Biochemist: The target is a putative phosphoglycerate mutase from Acaryochloridaceae: MAEVVWIARHGHRQDYADLGWRKRAERPHDPGLSAAGVVEAQDLAQCLKSESIEHIVASPFLRTVVTAAHTATALALPIQLEAGLGEHMSSKLFKHRPEPLPVDEMADRFPQVDRLYQSQIIPPFPETEEEALARAGKALQQLLDTFSGPLLIVTHELIGKGAVWGLVNQRPPVRFPTCSLTKLVHEQGEWKMAFTGKTSHLSQPRHPIPEIWNYLLRQIVHR

The starting design is a 64-residue minibinder: RTLAEKVREADRRGLDARFDLVAEIRRDIPDPEEARDAFIDALIEAMGITDPAEADRVRRELLQ

The predicted pose of the binder on its target:
Amino acid sequence: MAEVVWIARHGHRQDYADLGWRKRAERPHDPGLSAAGVVEAQDLAQCLKSESIEHIVASPFLRTVVTAAHTATALALPIQLEAGLGEHMSSKLFKHRPEPLPVDEMADRFPQVDRLYQSQIIPPFPETEEEALARAGKALQQLLDTFSGPLLIVTHELIGKGAVWGLVNQRPPVRFPTCSLTKLVHEQGEWKMAFTGKTSHLSQPRHPIPEIWNYLLRQIVHR
Amino acid sequence: RTLAEKVREADRRGLDARFDLVAEIRRDIPDPEEARDAFIDALIEAMGITDPAEADRVRRELLQ
Repeated sequence: MAEVVWIARHGHRQDYADLGWRKRAERPHDPGLSAAGVVEAQDLAQCLKSESIEHIVASPFLRTVVTAAHTATALALPIQLEAGLGEHMSSKLFKHRPEPLPVDEMADRFPQVDRLYQSQIIPPFPETEEEALARAGKALQQLLDTFSGPLLIVTHELIGKGAVWGLVNQRPPVRFPTCSLTKLVHEQGEWKMAFTGKTSHLSQPRHPIPEIWNYLLRQIVHR
Repeated sequence: RTLAEKVREADRRGLDARFDLVAEIRRDIPDPEEARDAFIDALIEAMGITDPAEADRVRRELLQ
């Protein structure tokens, strides 16, 4: 069983930097990273390359795979794609289940992706917030049963929260800025949060308004 | 509670609370431009942006 878990959130989204991107995209539910997000992912990789990480597991969505790929290259490790680390299956965000790319297609794009790993959890659609939190905790526990040695997971804001809460069996305050780090350590038979939402490795200034609020502002104007 | 206080609470709680707040704003302020402007002011206040030049820059970015 791993004694250390690192949790990273994906970098800044492509569709938040290019407001026309969604209209042009073949898969508008699955944005990659913006240029700023790529810098965040590179900064994250630089931070993590000196750590004793042995396993990298990412949500199968493009933004999390691209983020993980920078660290995977720095550590010379494969990436396992776990649907249980996938985005909240919110009916408020998505009209239909958002599907990630098939594993083989993702592996054609990102050679670090392990074609043979199969997800242990497929999230239902839709999910309530509490169902997503519970699914995230279950996903992390199953990954700890599967992988021994220090684990990095690369995921989303709500799913990172659910992973922490499920593993520490408490609901401490958590933060998940893009490409932030949260560290969990196993000590004396318990999992504890060493820190949450660390951004000291990031080279770029942070925007003061979380991007979700910009997205929701558009909902107020349009009916 | 002020709209800024509601924004801070919803930001802390998560996605569903944030969508619920937007629905409340649309219901309480029927004019879309008025609702937008009130929401922008609340976001700036909720995030602790007190420097006038920074607030003006953020407002312009959100209005795009």

Where do they meet?

Structural biologist: Mainly along the target's C-terminal stretch, His207 to Arg223, where a helix presents Trp213, Leu216, Leu217 and Ile220. Nearby lie its Lys92, Leu93, Glu129 and Glu157. Residues numbered up to 64 here are the binder's, and higher ones the target's. All structures and binding outcomes are computed, not measured.

Biochemist: Each step is compared with the best design so far, the incumbent. What about Leu15→Ile with Arg26→Gln?

Structural biologist: In helix 2, Leu15 touches the target's Leu93 and Ile212, while Arg26 hydrogen-bonds to Gln219's backbone and lies against Ile220 and Arg223. Predicted affinity is higher, and both changes stay. Ile15 keeps Ile212; Gln26 keeps the hydrogen bond and Ile220. Removing a positive charge beside Arg223 may help, though neither change is tested alone.

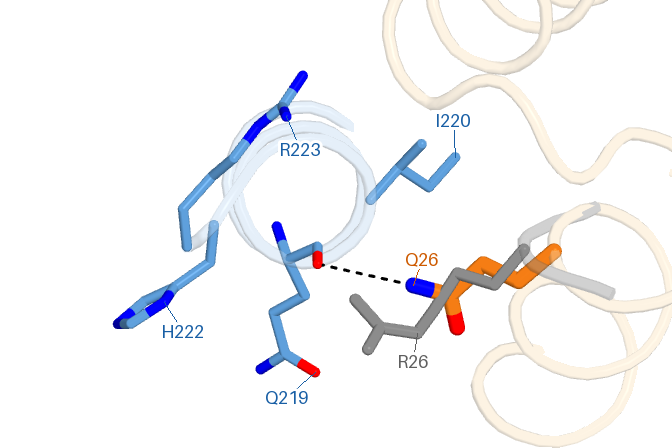
Arg26→Gln beside Gln219, Ile220 and Arg223, with the old side chain gray, the new orange and target residues blue. Dashes in these pictures mark polar contacts in a single prediction; the text follows the consensus of the predictions, so the two can differ.

Biochemist: And Pro32→Arg, in helix 3?

Structural biologist: Pro32 only grazes the target's Ile220 and Val221. Predicted affinity is about unchanged, so the incumbent stands. Arginine likewise hardly reaches them.

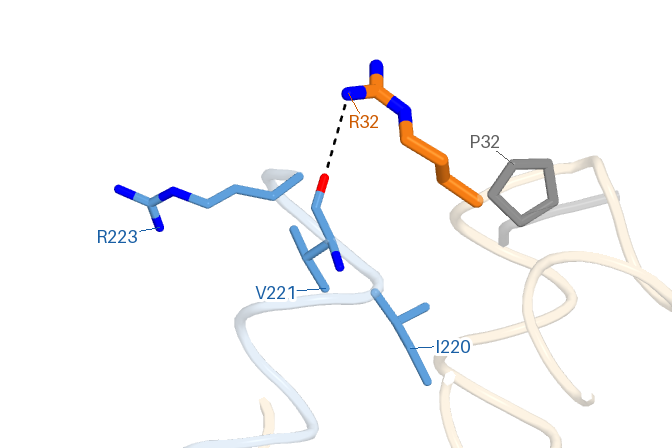
Pro32→Arg near Ile220, Val221 and Arg223.

Biochemist: Ala17→Ser with Gln26→Met?

Structural biologist: Ala17, in helix 2, just brushes the target's Glu129; Gln26 meets Gln219 and Ile220. The pair is predicted to bind better and is carried forward. Ser17 hydrogen-bonds to Glu129 through side chain and backbone, while Met26 rests on Ile220 and Arg223, bonding to the latter through backbone. A hydroxyl suits a carboxylate and methionine a nonpolar surface, so either could contribute.

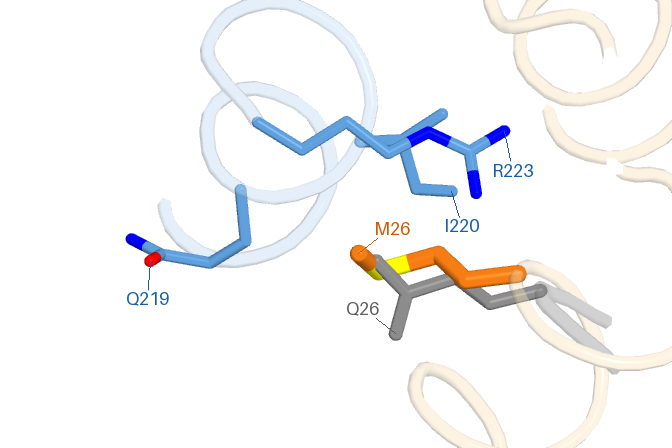
Gln26→Met with Gln219, Ile220 and Arg223.

Biochemist: What of Gly14→Val with Leu62→Lys?

Structural biologist: Gly14, in a loop, makes a backbone hydrogen bond with the target's Glu129. Leu62, in helix 4, lies against Asn214 and Leu217. This is a far poorer predicted binder, with no reliable placement. Valine may strain the turn, or lysine's charge may be unwelcome beside Leu217.

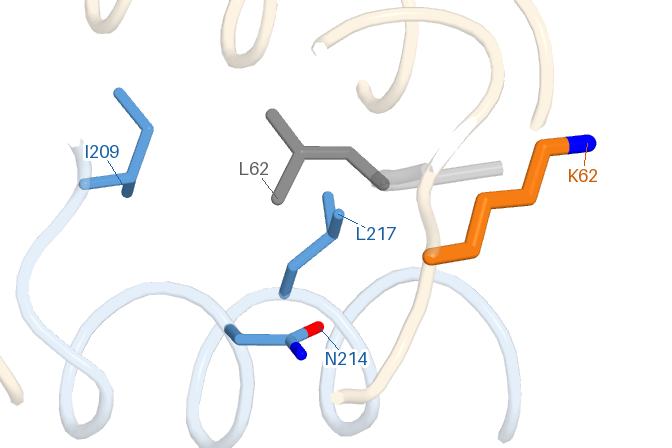
An overlay of Leu62→Lys near Ile209, Asn214 and Leu217.

Biochemist: Asp20→Tyr and Phe39→Gly?

Structural biologist: Asp20, in helix 2, forms a salt bridge with the target's Lys92; Phe39, in helix 3, covers Trp213, Leu217 and Ile220. Predicted affinity is much lower, and the complex is uncertain. Losing either the charge pair or the large hydrophobic ring could explain it.

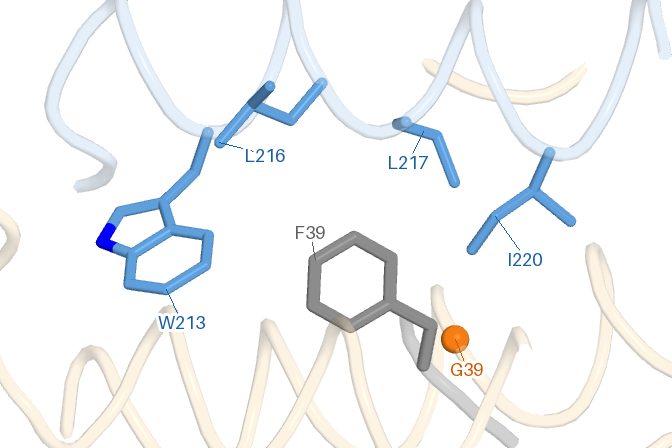
An overlay of Phe39→Gly with Trp213, Leu217 and Ile220.

Biochemist: How about Leu43→Ala with Leu62→Phe?

Structural biologist: Leu43, in helix 3, touches the target's Trp213, and Leu62 its Asn214 and Leu217. The variant is expected to be a much weaker binder, without a dependable pose. Alanine might leave a cavity, or phenylalanine might crowd its neighbors.

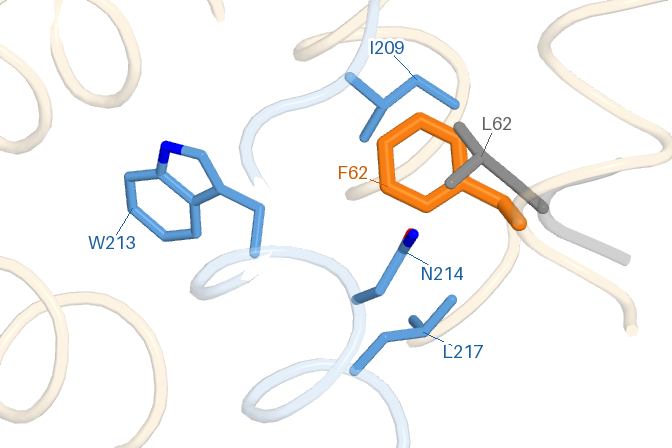
Leu62→Phe near Trp213, Asn214 and Leu217.

Biochemist: Arg18→Ala together with Pro32→Ala?

Structural biologist: Arg18, in helix 2, pairs with the target's Glu157 and lies along Ile212 and Trp213. Pro32 now touches Arg223. The design is predicted to bind far worse. Ala18 keeps only Trp213, Ala32 skims Ile220, and the binder's Arg12 and Arg13 lose backbone bonds with Lys161. The missing salt bridge is the likelier cause, since position 32 tolerates arginine, but it isn't isolated.

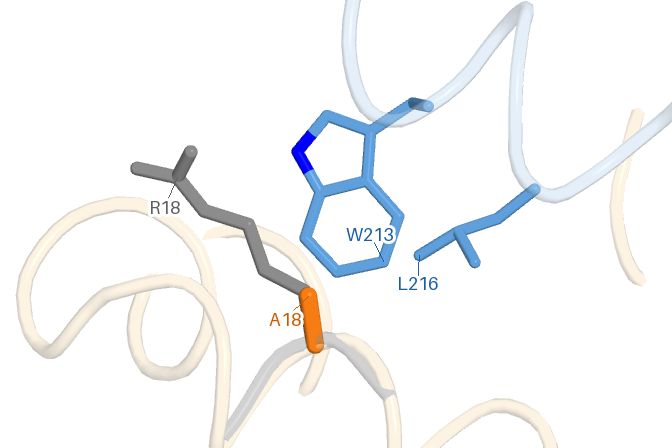
An overlay of Arg18→Ala beside Trp213 and Leu216.

Biochemist: Ala10→Gly alone?

Structural biologist: Ala10, in helix 1, sits against the target's Trp213. Predicted affinity is lower. Glycine scarcely reaches the ring, suggesting that even a methyl group matters here; glycine may also loosen the helix.

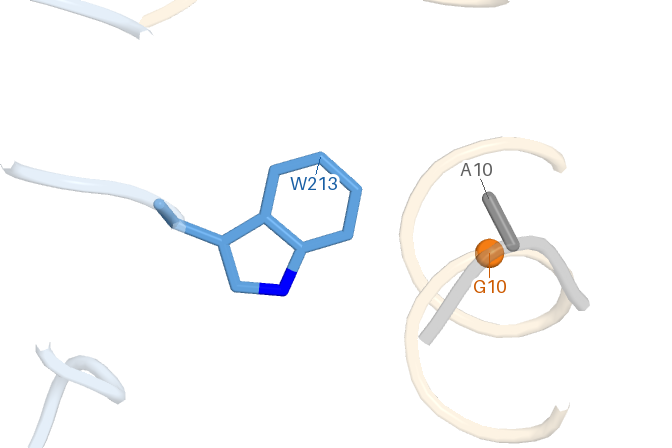
Ala10→Gly beside Trp213.

Biochemist: And Arg18→Phe?

Structural biologist: That replaces the side chain spanning the target's Glu157, Ile212 and Trp213. It is a much poorer predicted binder, and its placement is unreliable. Phenylalanine offers hydrophobic surface but no charge for Glu157, which supports a role for the salt bridge.

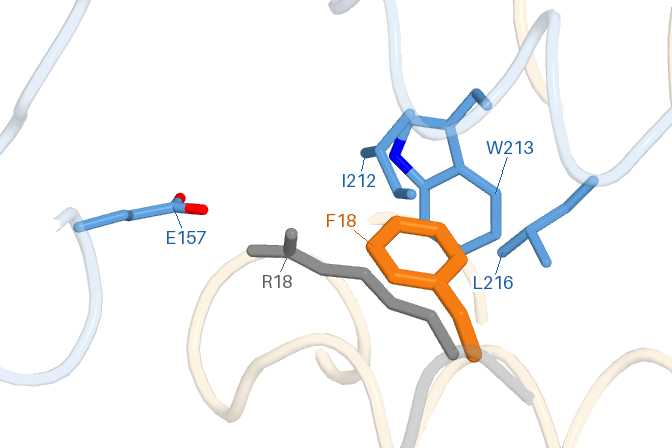
An overlay of Arg18→Phe with Glu157, Ile212 and Trp213.

Biochemist: What does Phe39→Tyr do?

Structural biologist: Phe39 nestles among the target's Trp213, Leu217 and Ile220. With tyrosine, predicted affinity is far lower, and no convincing complex emerges. The added hydroxyl probably lacks room or a polar partner. Taken with the glycine variant, this suggests a snug nonpolar fit.

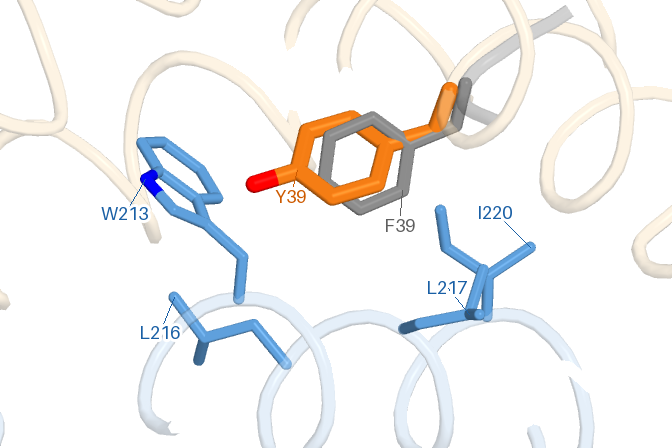
An overlay of Phe39→Tyr among Trp213, Leu217 and Ile220.

Biochemist: Arg12→Ala with Met47→Leu?

Structural biologist: Arg12, in helix 1, has a backbone hydrogen bond with the target's Lys161; Met47, in helix 3, touches Ile209 and Pro210. Together the changes are predicted to bind much worse. Those contacts all persist, and although the binder's Leu21 leaves Trp213, the contacts don't explain so large a drop.

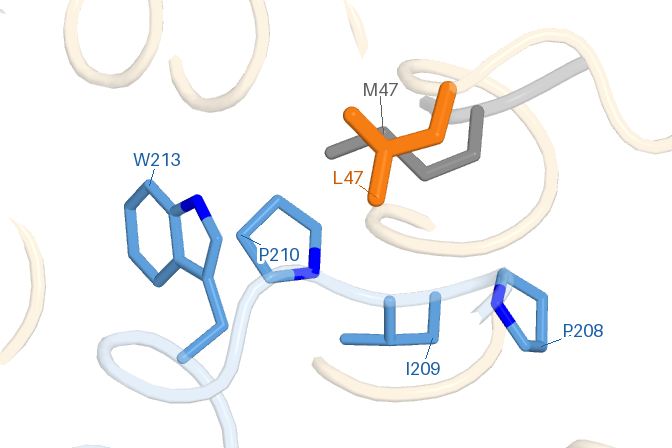
Met47→Leu beside Ile209 and Pro210.

Biochemist: Asp11→Ser?

Structural biologist: Asp11, in helix 1, both hydrogen-bonds to the target's Trp213 and presses against it. A weaker binder is expected. Serine retains the bond but loses the packing, and Arg18 slips off Ile212. The hydrogen bond alone seems insufficient.

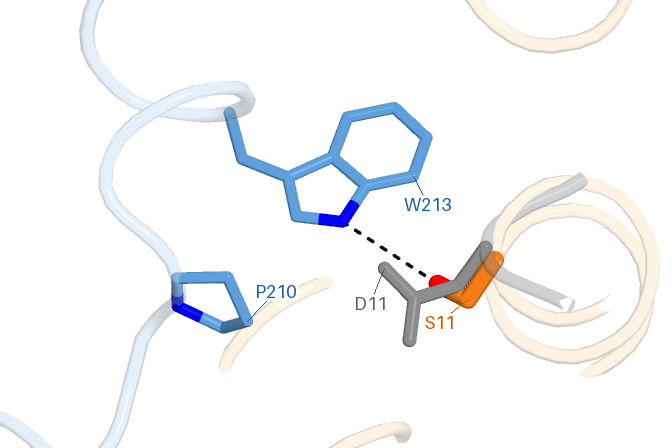
Asp11→Ser near Pro210 and Trp213.

Biochemist: What about Gly14→Glu with Met26→Glu?

Structural biologist: Gly14 bonds through backbone with the target's Glu129, and Met26 lies on Ile220 and Arg223. Predicted affinity is much lower. Glu14 gains a salt bridge with Lys161 and Glu26 another with Arg223, but Glu14 also sits against the like-charged Glu129, which loses its bond to Ser17's side chain. Repulsion may outweigh the gains. Alternatively, the turn may need glycine, as the valine variant also hints.

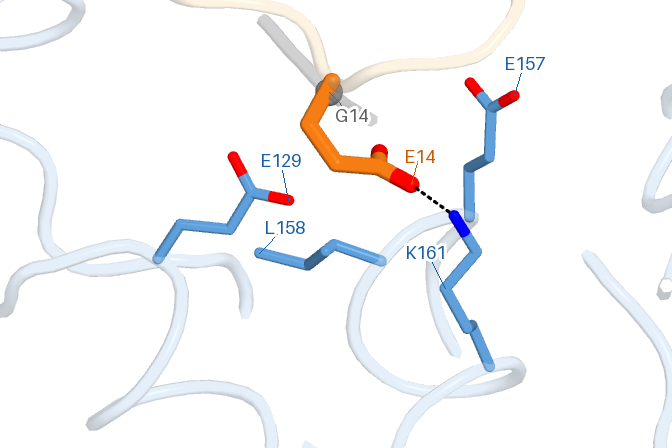
Gly14→Glu among Glu129, Leu158 and Lys161.

Biochemist: And Arg18→Tyr?

Structural biologist: Again the native contacts are the target's Glu157, Ile212 and Trp213. Tyrosine is predicted to bind far worse, with no trustworthy pose. Like alanine and phenylalanine, it lacks the positive charge that Glu157 appears to favor.

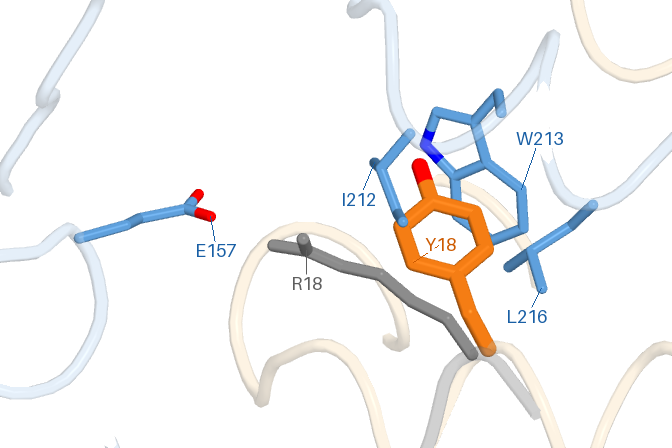
An overlay of Arg18→Tyr with Glu157, Ile212 and Trp213.

Biochemist: Leu21→Tyr, in the same helix?

Structural biologist: Leu21 touches the target's Trp213. The result is a far poorer predicted binder. Tyrosine still reaches Trp213, while the binder's Ile15 loses a contact with Leu93. The bulkier ring may disturb helix packing, but the contacts leave this largely unexplained.

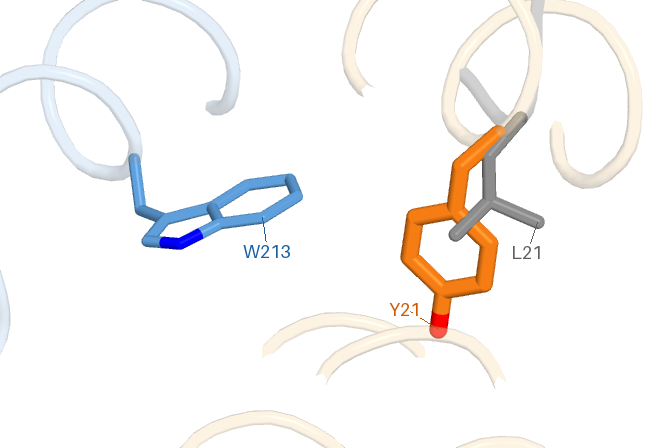
Leu21→Tyr beside Trp213.

Biochemist: How does Glu61→Arg fare?

Structural biologist: Glu61, in helix 4, hydrogen-bonds to the target's His207. Predicted affinity is lower. Arginine rests against His207 and forms a salt bridge with Glu211, which apparently doesn't repay the lost hydrogen bond.

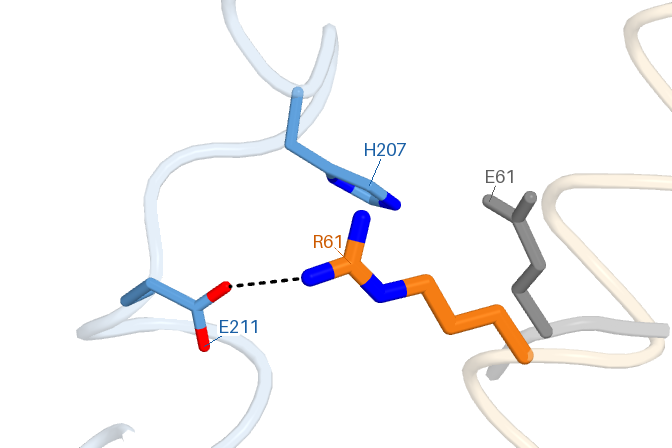
Glu61→Arg with His207 and Glu211.

Biochemist: Glu61→Gln with Leu62→Gln?

Structural biologist: Glu61 bonds to the target's His207, while Leu62 meets Asn214 and Leu217. This design is expected to be a weaker binder. Gln61 keeps its bond, and Gln62 adds one to Asn214 while still touching Leu217; elsewhere, Leu21 leaves Trp213. Perhaps position 61 prefers an acid, or 62 a leucine, though 62 never changes alone.

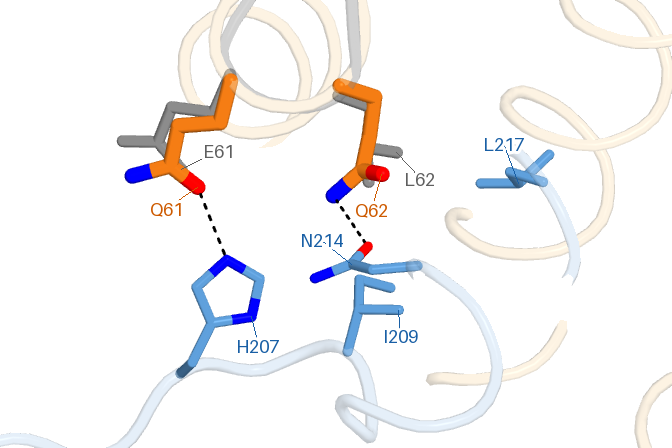
Glu61→Gln and Leu62→Gln near His207, Asn214 and Leu217.

Biochemist: And Ala35→Arg, in helix 3?

Structural biologist: Ala35 makes only glancing contact with the target's Ile220 and Arg223. Arginine is predicted to bind better and becomes the incumbent. It lies against Val221 and hydrogen-bonds to the backbone of Val221 and Arg223, although Met26 and Ile29 let go of Arg223. Its long, positive side chain plausibly caps the exposed carbonyls where the target's helix ends.

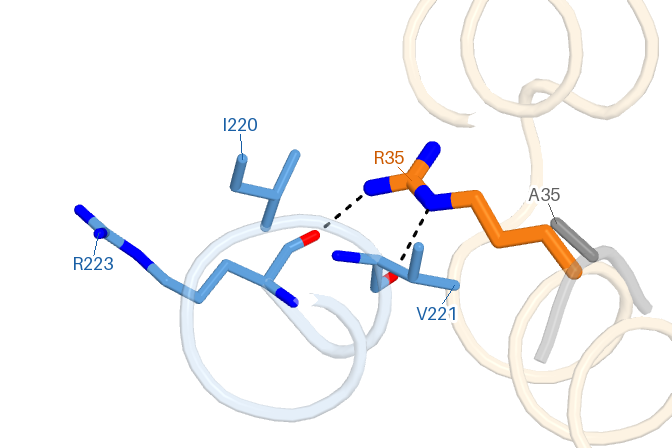
Ala35→Arg with Ile220, Val221 and Arg223.

Biochemist: Which design comes out best overall?

Structural biologist: The one carrying Leu15→Ile, Ala17→Ser, Arg26→Met by way of glutamine, and Ala35→Arg. Its predicted affinity is far higher than the starting design's, and its interface is modelled with confidence: RTLAEKVREADRRGIDSRFDLVAEIMRDIPDPEERRDAFIDALIEAMGITDPAEADRVRRELLQ

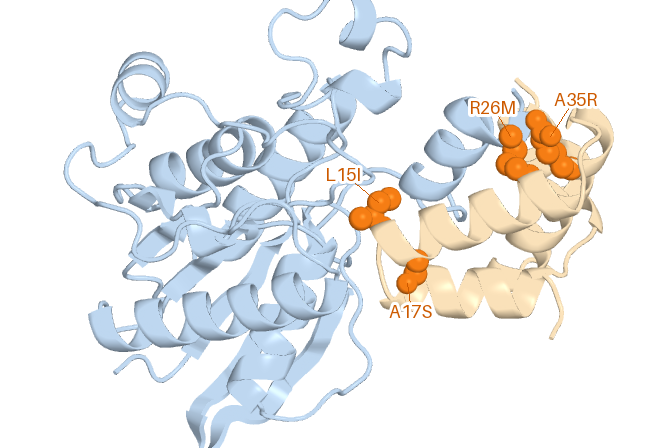
The final complex, with the target pale blue, the binder pale orange and side chains differing from the start as orange spheres.

Biochemist: So what does this target want from a binder?

Structural biologist: The predictions favor a close fit around its Trp213, from the binder's Ala10, Asp11, Leu21 and Phe39, with Leu43 and Leu62 probably extending the nonpolar cover along that helix. Around this core they favor matched polar groups: Arg18 for the target's Glu157, Glu61 for His207, and Arg35 for the backbone at the helix end. Ile15, Ser17 and Met26 belong to favored pairs, so their individual worth is uncertain.

They disfavor shrinking residues 10 or 11, putting tyrosine at 21 or 39, removing the charge at 18, and possibly replacing Gly14. A new salt bridge is no guarantee of higher predicted affinity when it displaces an existing interaction or brings like charges together.